# Substitutions in a minibinder directed at a bacterial extradiol dioxygenase

Target, a bacterial extradiol dioxygenase (possibly a single domain): MITGVHSLIYSTRPEKDRNFLLNILKLPNVDVGNGRLIFGLPPSEISIHSSTKNNIQEIYFMCEDINHFIKEMAKLKIMCSPIKDQGWGIISKLTLPGGGKISIYQPRHARPPQMKIKTSSKKKAVSKSKNSAIHKK

Starting binder, 67 residues: GFTWEEFNRLWERFYEAQQSGDDDAALRILREILEEARELLASTTDPFRRENLELTIEQVEDYLESQ

The site on the target centres on the loop from Lys77 to Asp85, flanked by a helix bearing Asn67, Ile70, Lys71, Ala74 and Lys75 and by strand residues Ile90, Thr95 and Lys101. The binder meets it with helices 1 and 3. None of these binders has been made or assayed; all structures and binding effects are computed.

Each mutant derives from, and is compared with, the best design so far. Substitutions are always in the binder.

## p.Gln18Asp, p.Arg49Thr, p.Glu51Asn and p.Asn52Met

Gln18 hydrogen-bonds to target Lys101, Arg49 grazes Ile83 and Asp85, Glu51 rests against Asn67, and Asn52 hydrogen-bonds to Asn67 and the Ile83 backbone. Computed binding goes down. Asn51 bonds to target Asn67 and Met52 lies against Pro82 and Ile83, but the pose shifts and Asp18 and Thr49 find no stable partner. Lost hydrogen bonds at 18 and 52 may outweigh the gains.

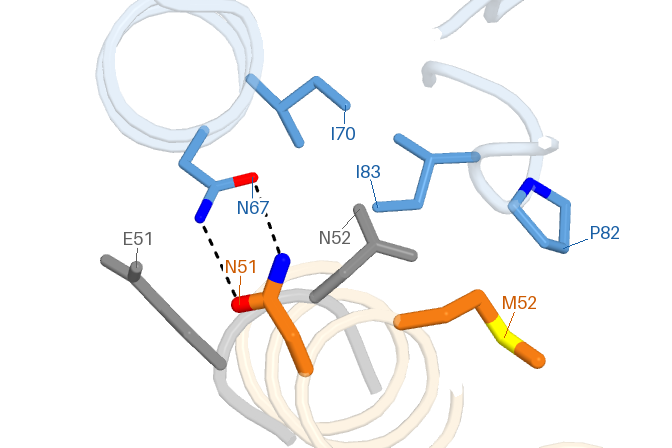
p.Asn52Met and p.Glu51Asn with target Asn67, Ile70, Pro82 and Ile83; old side chains are gray, new ones orange and target residues blue. Throughout, dashed lines are the polar contacts of just the one model drawn; a bond that most other predictions lack is treated as absent in the text.

## p.Trp11Phe and p.Tyr15Asp

In helix 1, Trp11 covers target Met79, Ser81 and Pro82, while Tyr15 touches Ser81 and Lys101 and bonds to the Lys93 backbone. Predicted affinity increases, and both substitutions are carried forward. In a shifted pose, Phe11 sits on target Pro82, Asp15 hydrogen-bonds to Thr95, and Gln18 reaches the Lys77 backbone. The smaller side chains may let the helix settle differently, with Asp15 suiting the polar surface near Lys101.

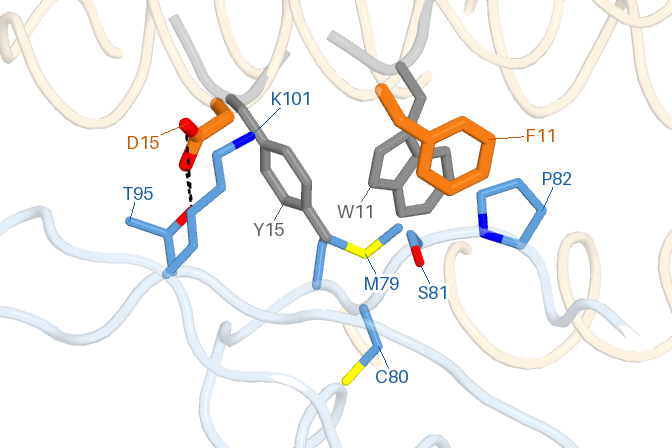
p.Trp11Phe and p.Tyr15Asp with target Met79 to Pro82, Thr95 and Lys101, the old binder overlaid on the new pose.

## p.Asp15Phe and p.Val60Leu

Asp15 holds the hydrogen bond to target Thr95, and Val60 only brushes Met79. The modelled interface deteriorates sharply. Leu60 now presses against target Met79 and Phe15 against Ser81 and Lys101, but Gln18 trades the Lys77 backbone for Thr95. A ring probably substitutes poorly for a carboxylate beside a threonine and a lysine.

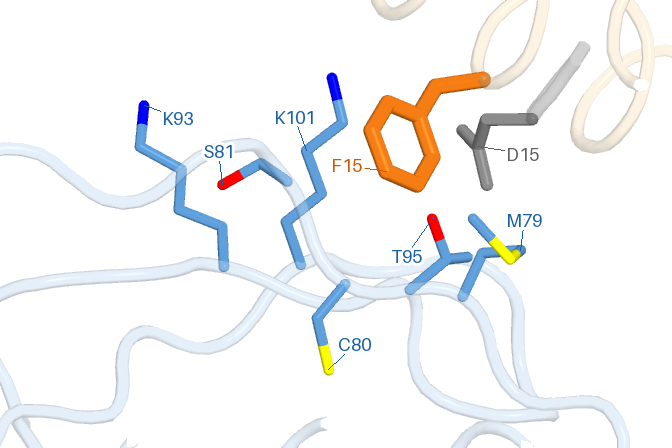
p.Asp15Phe with target Ser81, Lys93, Thr95 and Lys101.

## p.Phe48Asp and p.Leu55Tyr

In helix 3, Phe48 lies over target Ile83, Lys84 and Asp85, and Leu55 nestles among Asn67, Ile70, Lys71 and Ile83. This is a far poorer predicted binder, with no reliable placement on the target. Asp48 would bring like charge near target Asp85, and Tyr55 may be too bulky for its niche.

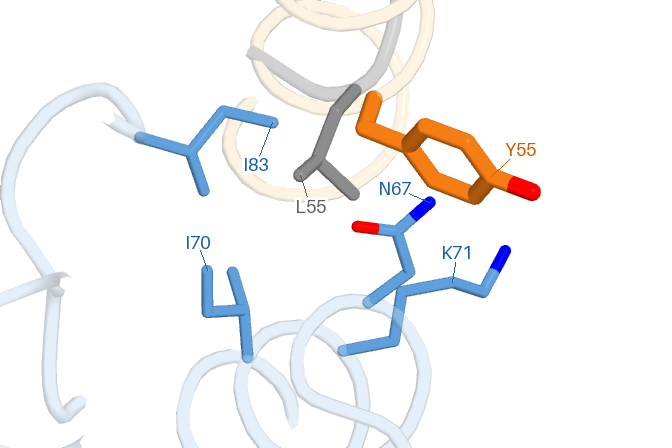
p.Leu55Tyr with target Asn67, Ile70, Lys71 and Ile83, overlaid on the earlier pose.

## p.Phe11Leu and p.Asn52Phe

Both original residues contact target Pro82, and Asn52 also bonds to the Ile83 backbone. Computed binding falls steeply, and the position of the binder becomes uncertain. Plausibly, leucine covers the proline less well, while Phe52 crowds the loop and offers no side-chain hydrogen bond.

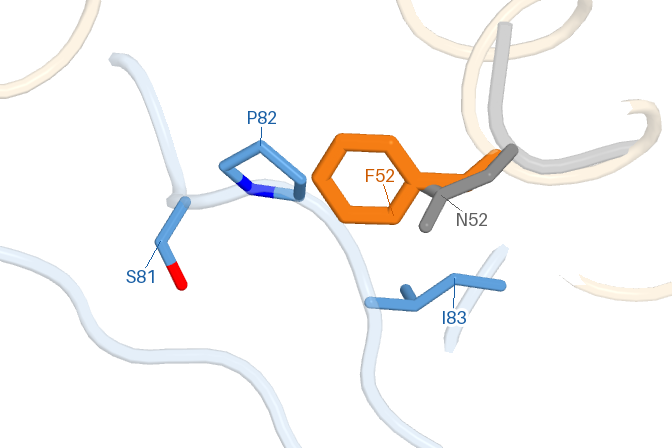
p.Asn52Phe with target Ser81, Pro82 and Ile83, overlaid on the earlier pose.

## p.Asn52Glu and p.Gln59Trp

Asn52 and Gln59 hydrogen-bond to the target backbone at Ile83 and Cys80, respectively; Gln59 also touches Ile70, Ala74 and Met79. Predicted affinity decreases greatly. No trustworthy pose emerges, perhaps because a longer, charged side chain and a large indole cannot fit so close to the main chain.

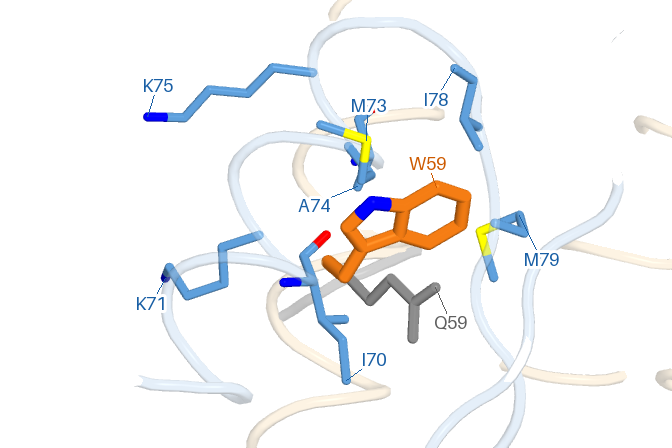
p.Gln59Trp with target Ile70, Ala74, Ile78 and Met79, overlaid on the earlier pose.

## p.Asn52Ser and p.Asp62Ile

Asn52 sits against target Pro82 and Ile83, bonding to the latter's backbone, whereas Asp62 only skims Lys71, Ala74 and Lys75. The mutant is predicted to bind more tightly and becomes the best design so far. Ser52 preserves the backbone bond with less bulk. Ile62 engages all three target helix residues, likely because alanine and the aliphatic stems of lysines offer a nonpolar surface. Binder Glu58 also gains packing against target Lys71.

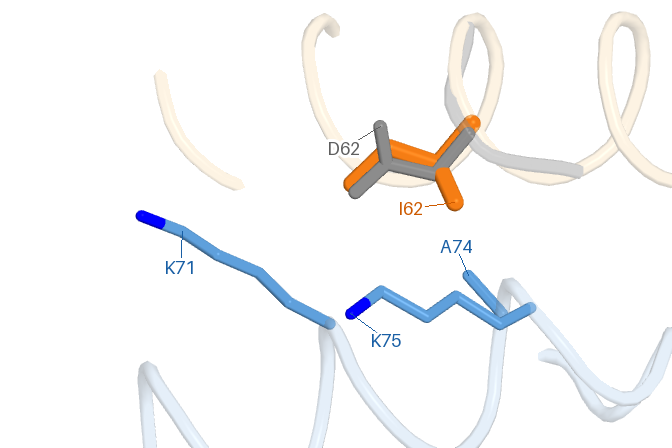
p.Asp62Ile with target Lys71, Ala74 and Lys75.

## p.Phe11Leu, p.Asp15Tyr, p.Leu55Phe and p.Glu58Thr

Phe11 now spans target Cys80 to Pro82, and Leu55 touches Asn67, Ile70, Lys71 and Ile83. Asp15 and Glu58 form salt bridges with target Lys101 and Lys71. The result is a much poorer predicted binder. Both bridges disappear, Leu11 retains only Pro82, and Phe55 loses Ile70 and Lys71. A new bond from Tyr15 to the target Met79 backbone apparently cannot compensate.

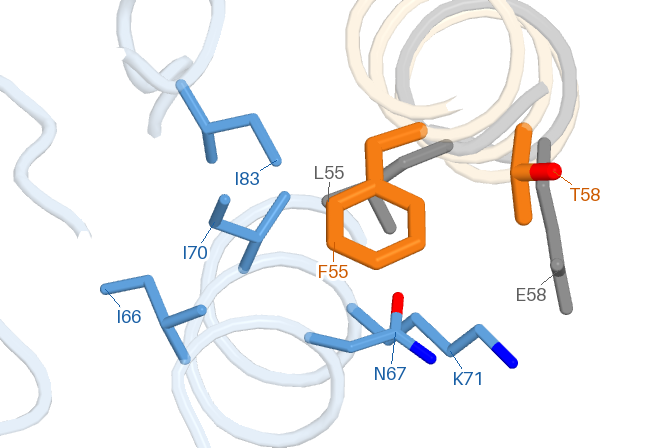
p.Leu55Phe and p.Glu58Thr with target Asn67, Ile70, Lys71 and Ile83.

## p.Phe11Val and p.Gln18Leu

Phe11 lies along target Cys80 to Pro82, and Gln18 bonds to the Lys77 backbone. Computed binding goes down markedly. The binder adopts another pose, with Val11 at target Pro82 and Lys84 and Leu18 just reaching Lys101. Removing both a broad ring and a polar anchor probably leaves helix 1 poorly located.

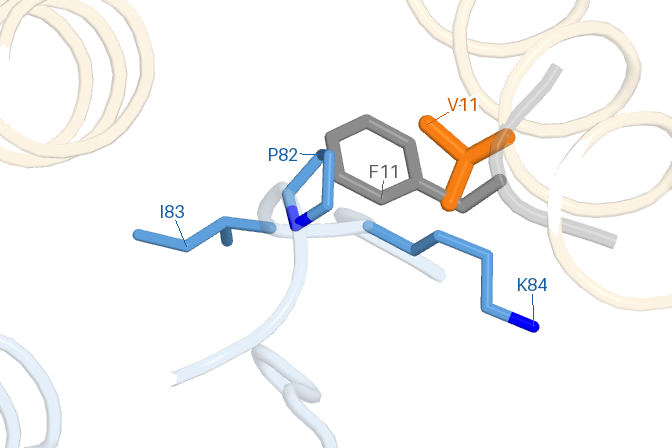
p.Phe11Val with target Pro82, Ile83 and Lys84, the old binder overlaid on the new pose.

## p.Phe48Leu and p.Glu58Pro

Phe48 contacts target Ile83 to Asp85 and Ile90; Glu58 pairs with Lys71. The mutant is predicted to bind far more weakly. Leu48 no longer reaches target Ile90, and Pro58 makes no lasting contact. Besides removing the salt bridge, proline may distort helix 3.

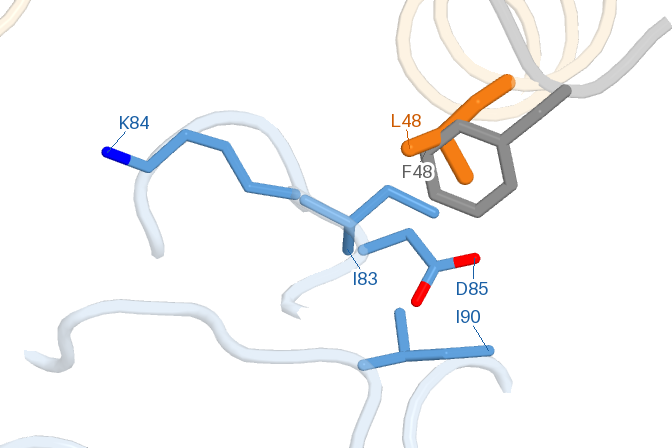
p.Phe48Leu with target Ile83, Lys84, Asp85 and Ile90.

## p.Phe11Asn, p.Leu30Phe, p.Phe48His and p.Leu55Glu

These positions supply nonpolar contacts with the target: Phe11 at Cys80 to Pro82, Leu30 (helix 2) at Met79, Phe48 around Ile83 and Ile90, and Leu55 around Ile70. The modelled interface deteriorates severely. As the pose shifts, Phe30 adds target Pro82 and Glu55 pairs with Lys71, but Asn11 keeps only Pro82, His48 disengages and Glu55 leaves Ile70 and Ile83. Lost hydrophobic burial is the likely cost.

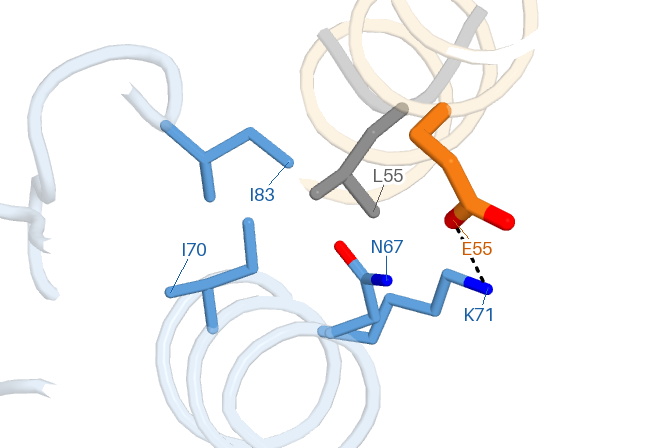
p.Leu55Glu with target Asn67, Ile70, Lys71 and Ile83.

## p.Phe14His and p.Gln67Asp

Phe14 rests against target Met79, and the binder's terminal Gln67 has no regular partner. Predicted affinity is essentially unchanged, so neither substitution is kept. His14 maintains the methionine contact, suggesting that a more polar ring suffices, and Asp67 merely brushes target Lys77.

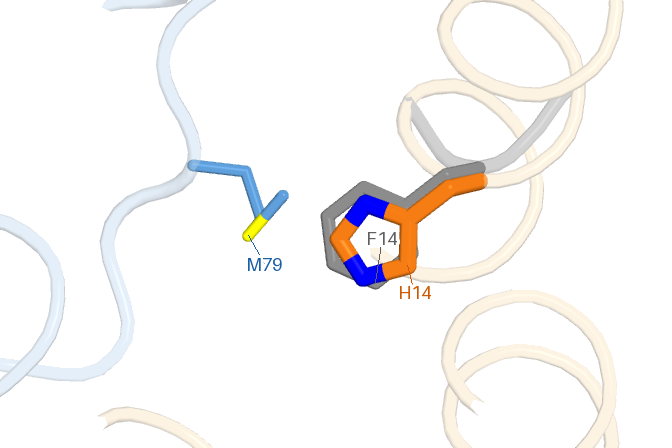
p.Phe14His with target Met79.

## p.Asp15Pro and p.Leu55Phe

Asp15 bonds to target Thr95 and Lys101, while Leu55 sits between the target helix and Ile83. Computed binding goes down. Pro15 touches Thr95 but makes neither polar interaction, and may strain helix 1. Phe55 again loses target Ile70 and Lys71, consistent with a niche poorly shaped for a ring.

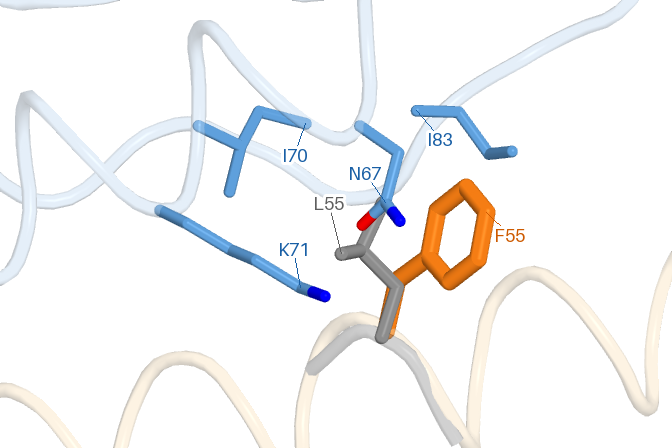
p.Leu55Phe with target Asn67, Ile70, Lys71 and Ile83.

## p.Phe11Tyr, p.Phe14Tyr, p.Thr56Ser and p.Gln59His

Phe11 and Phe14 cover target Met79 to Pro82 between them, Thr56 grazes Pro82, and Gln59 bonds to the Cys80 backbone. Predicted affinity decreases substantially. The tyrosines and Ser56 preserve the old contacts, but His59 bonds to the target Ile78 backbone instead, and Gln18 releases Lys77. This rearranged bonding may matter, although the contacts do not readily explain so large a loss.

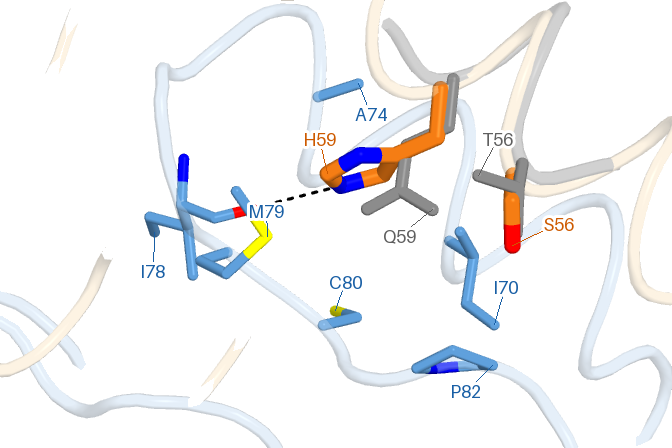
p.Gln59His and p.Thr56Ser with target Ile70, Ala74, Ile78 to Cys80 and Pro82.

## p.Phe14His, p.Gln19Arg, p.Ser52Ala and p.Thr56Ile

Phe14 contacts target Met79, Gln19 bonds to Arg13, Ser52 bonds to the Ile83 backbone, and Thr56 lies at the edge of Pro82. The mutant is a poorer predicted binder. His14 keeps Met79 and Ile56 closes on Pro82, but both hydrogen bonds vanish. Their loss may contribute, as may placing Arg19 near target Arg13 and Lys101.

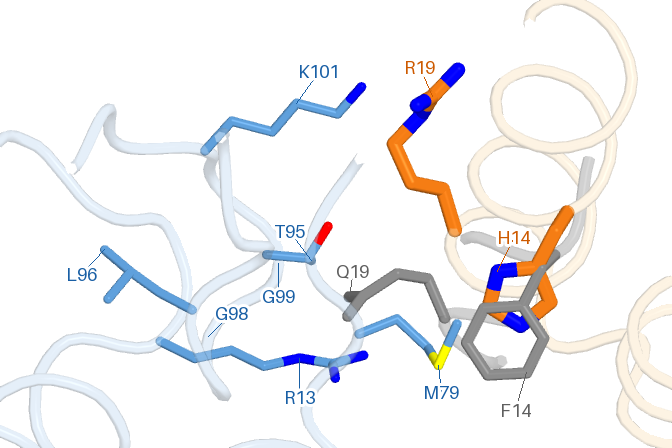
p.Gln19Arg and p.Phe14His with target Arg13, Met79, Gly99 and Lys101.

## p.Phe7Ile and p.Phe14Met

Phe7 makes only glancing contact with target Pro82, and Phe14 lies against Met79. The modelled interface deteriorates. Ile7 and Met14 meet the same partners, so the contacts offer no explanation; the lost rings may have helped support the binder's own helices.

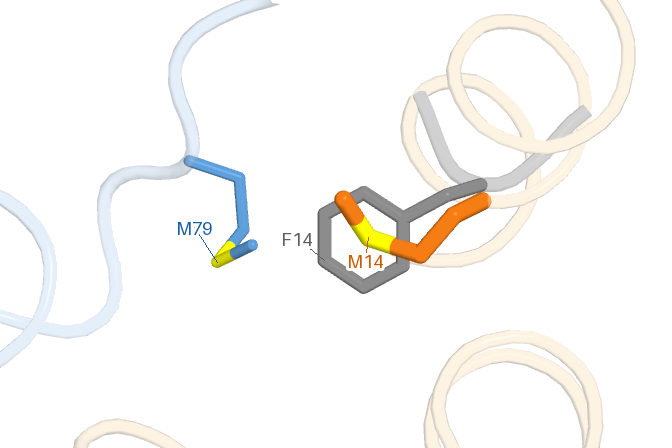
p.Phe14Met with target Met79.

## p.Gln19Gly and p.Ser66Ala

Gln19 hydrogen-bonds to target Arg13, and Ser66 touches Lys75 while bonding through its backbone to Lys77. Computed binding holds level, and the best design so far stands. Ala66 keeps these interactions and adds packing against target Lys77. Gly19 loses contact and Gln18 loses its Lys77 bond, suggesting that neither hydrogen bond is essential.

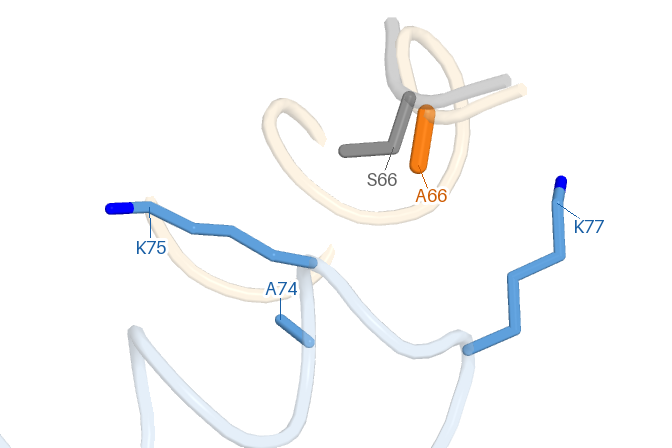
p.Ser66Ala with target Ala74, Lys75 and Lys77.

## p.Phe14His, p.Leu30Ala, p.Leu40Asp and p.Ser66Ala

Phe14 and Leu30 both touch target Met79, Leu40 makes no sustained target contact, and Ser66 meets Lys75 and Lys77. Predicted affinity increases, and all four substitutions are carried forward. His14 retains Met79, Ala30 and Asp40 stay clear of the target, and Ala66 touches it only lightly. Ser52 loses its backbone bond, but binder Trp4 now hydrogen-bonds to the backbone of target Pro82 and Ile83 and rests against Lys84. The gain may therefore be indirect, with changes in helix 2 helping to seat Trp4.

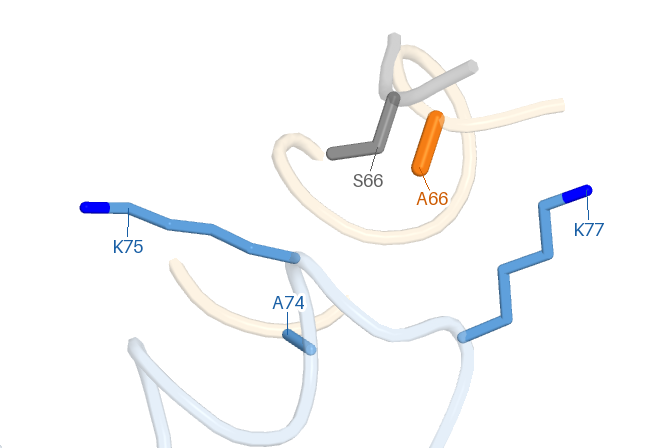
p.Ser66Ala with target Ala74, Lys75 and Lys77.

## p.Gln19Asn and p.Leu55Val

Gln19 now lies against target Thr95, and Leu55 against Asn67, Ile70 and Ile83. The modelled interface neither improves nor deteriorates appreciably, and the substitutions are not retained. Val55 keeps the same partners, suggesting that a smaller aliphatic residue serves. Asn19 skims the surface around target Thr95, and Asp15 loses its salt bridge to Lys101 without evident penalty.

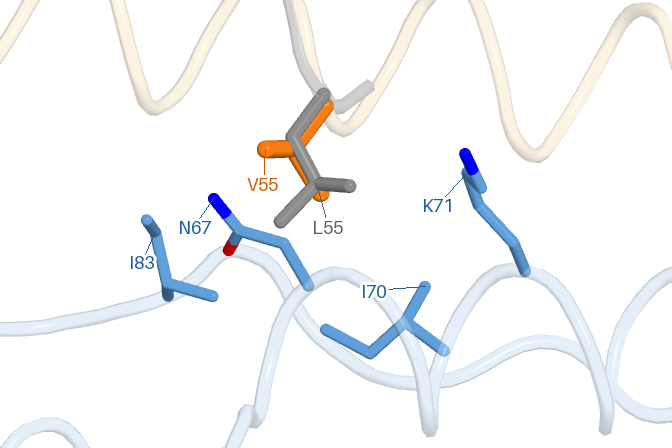
p.Leu55Val with target Asn67, Ile70, Lys71 and Ile83.

## The final design

The best design overall carries p.Trp11Phe, p.Phe14His, p.Tyr15Asp, p.Leu30Ala, p.Leu40Asp, p.Asn52Ser, p.Asp62Ile and p.Ser66Ala. It is a far better predicted binder than the starting design, and its interface is modelled with confidence.

Final sequence: GFTWEEFNRLFERHDEAQQSGDDDAALRIAREILEEAREDLASTTDPFRRESLELTIEQVEIYLEAQ

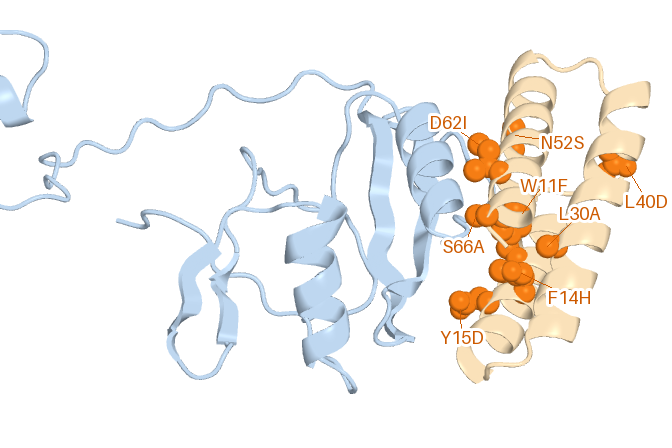
The final complex, with the target pale blue, the binder pale orange and side chains that differ from the start as orange spheres.

## What the predictions favor

Because substitutions always come in groups, preferences at single positions are inferences. The predictions favor nonpolar cover for the target loop: phenylalanine at binder position 11 over Met79 to Pro82, phenylalanine at 48 across Ile83 and Ile90, and histidine or phenylalanine at 14 beside Met79. Against the target helix, they favor leucine or valine at 55 and isoleucine at 62.

Polar groups appear to set the alignment. Binder Trp4 and Gln59 hydrogen-bond to the target loop's backbone, Asp15 suits the surface at Thr95 and Lys101, and Glu58 pairs with Lys71. A small serine fits position 52, next to target Ile83, while binder positions 19 and 66 accept some variation.

The predictions disfavor bulky residues at binder positions 52 and 59, aromatic residues at 15 and 55, and proline within the contacting helices. They also argue against shrinking Phe11 or Phe48, or putting polar side chains at 11, 48 or 55, even when a new salt bridge results.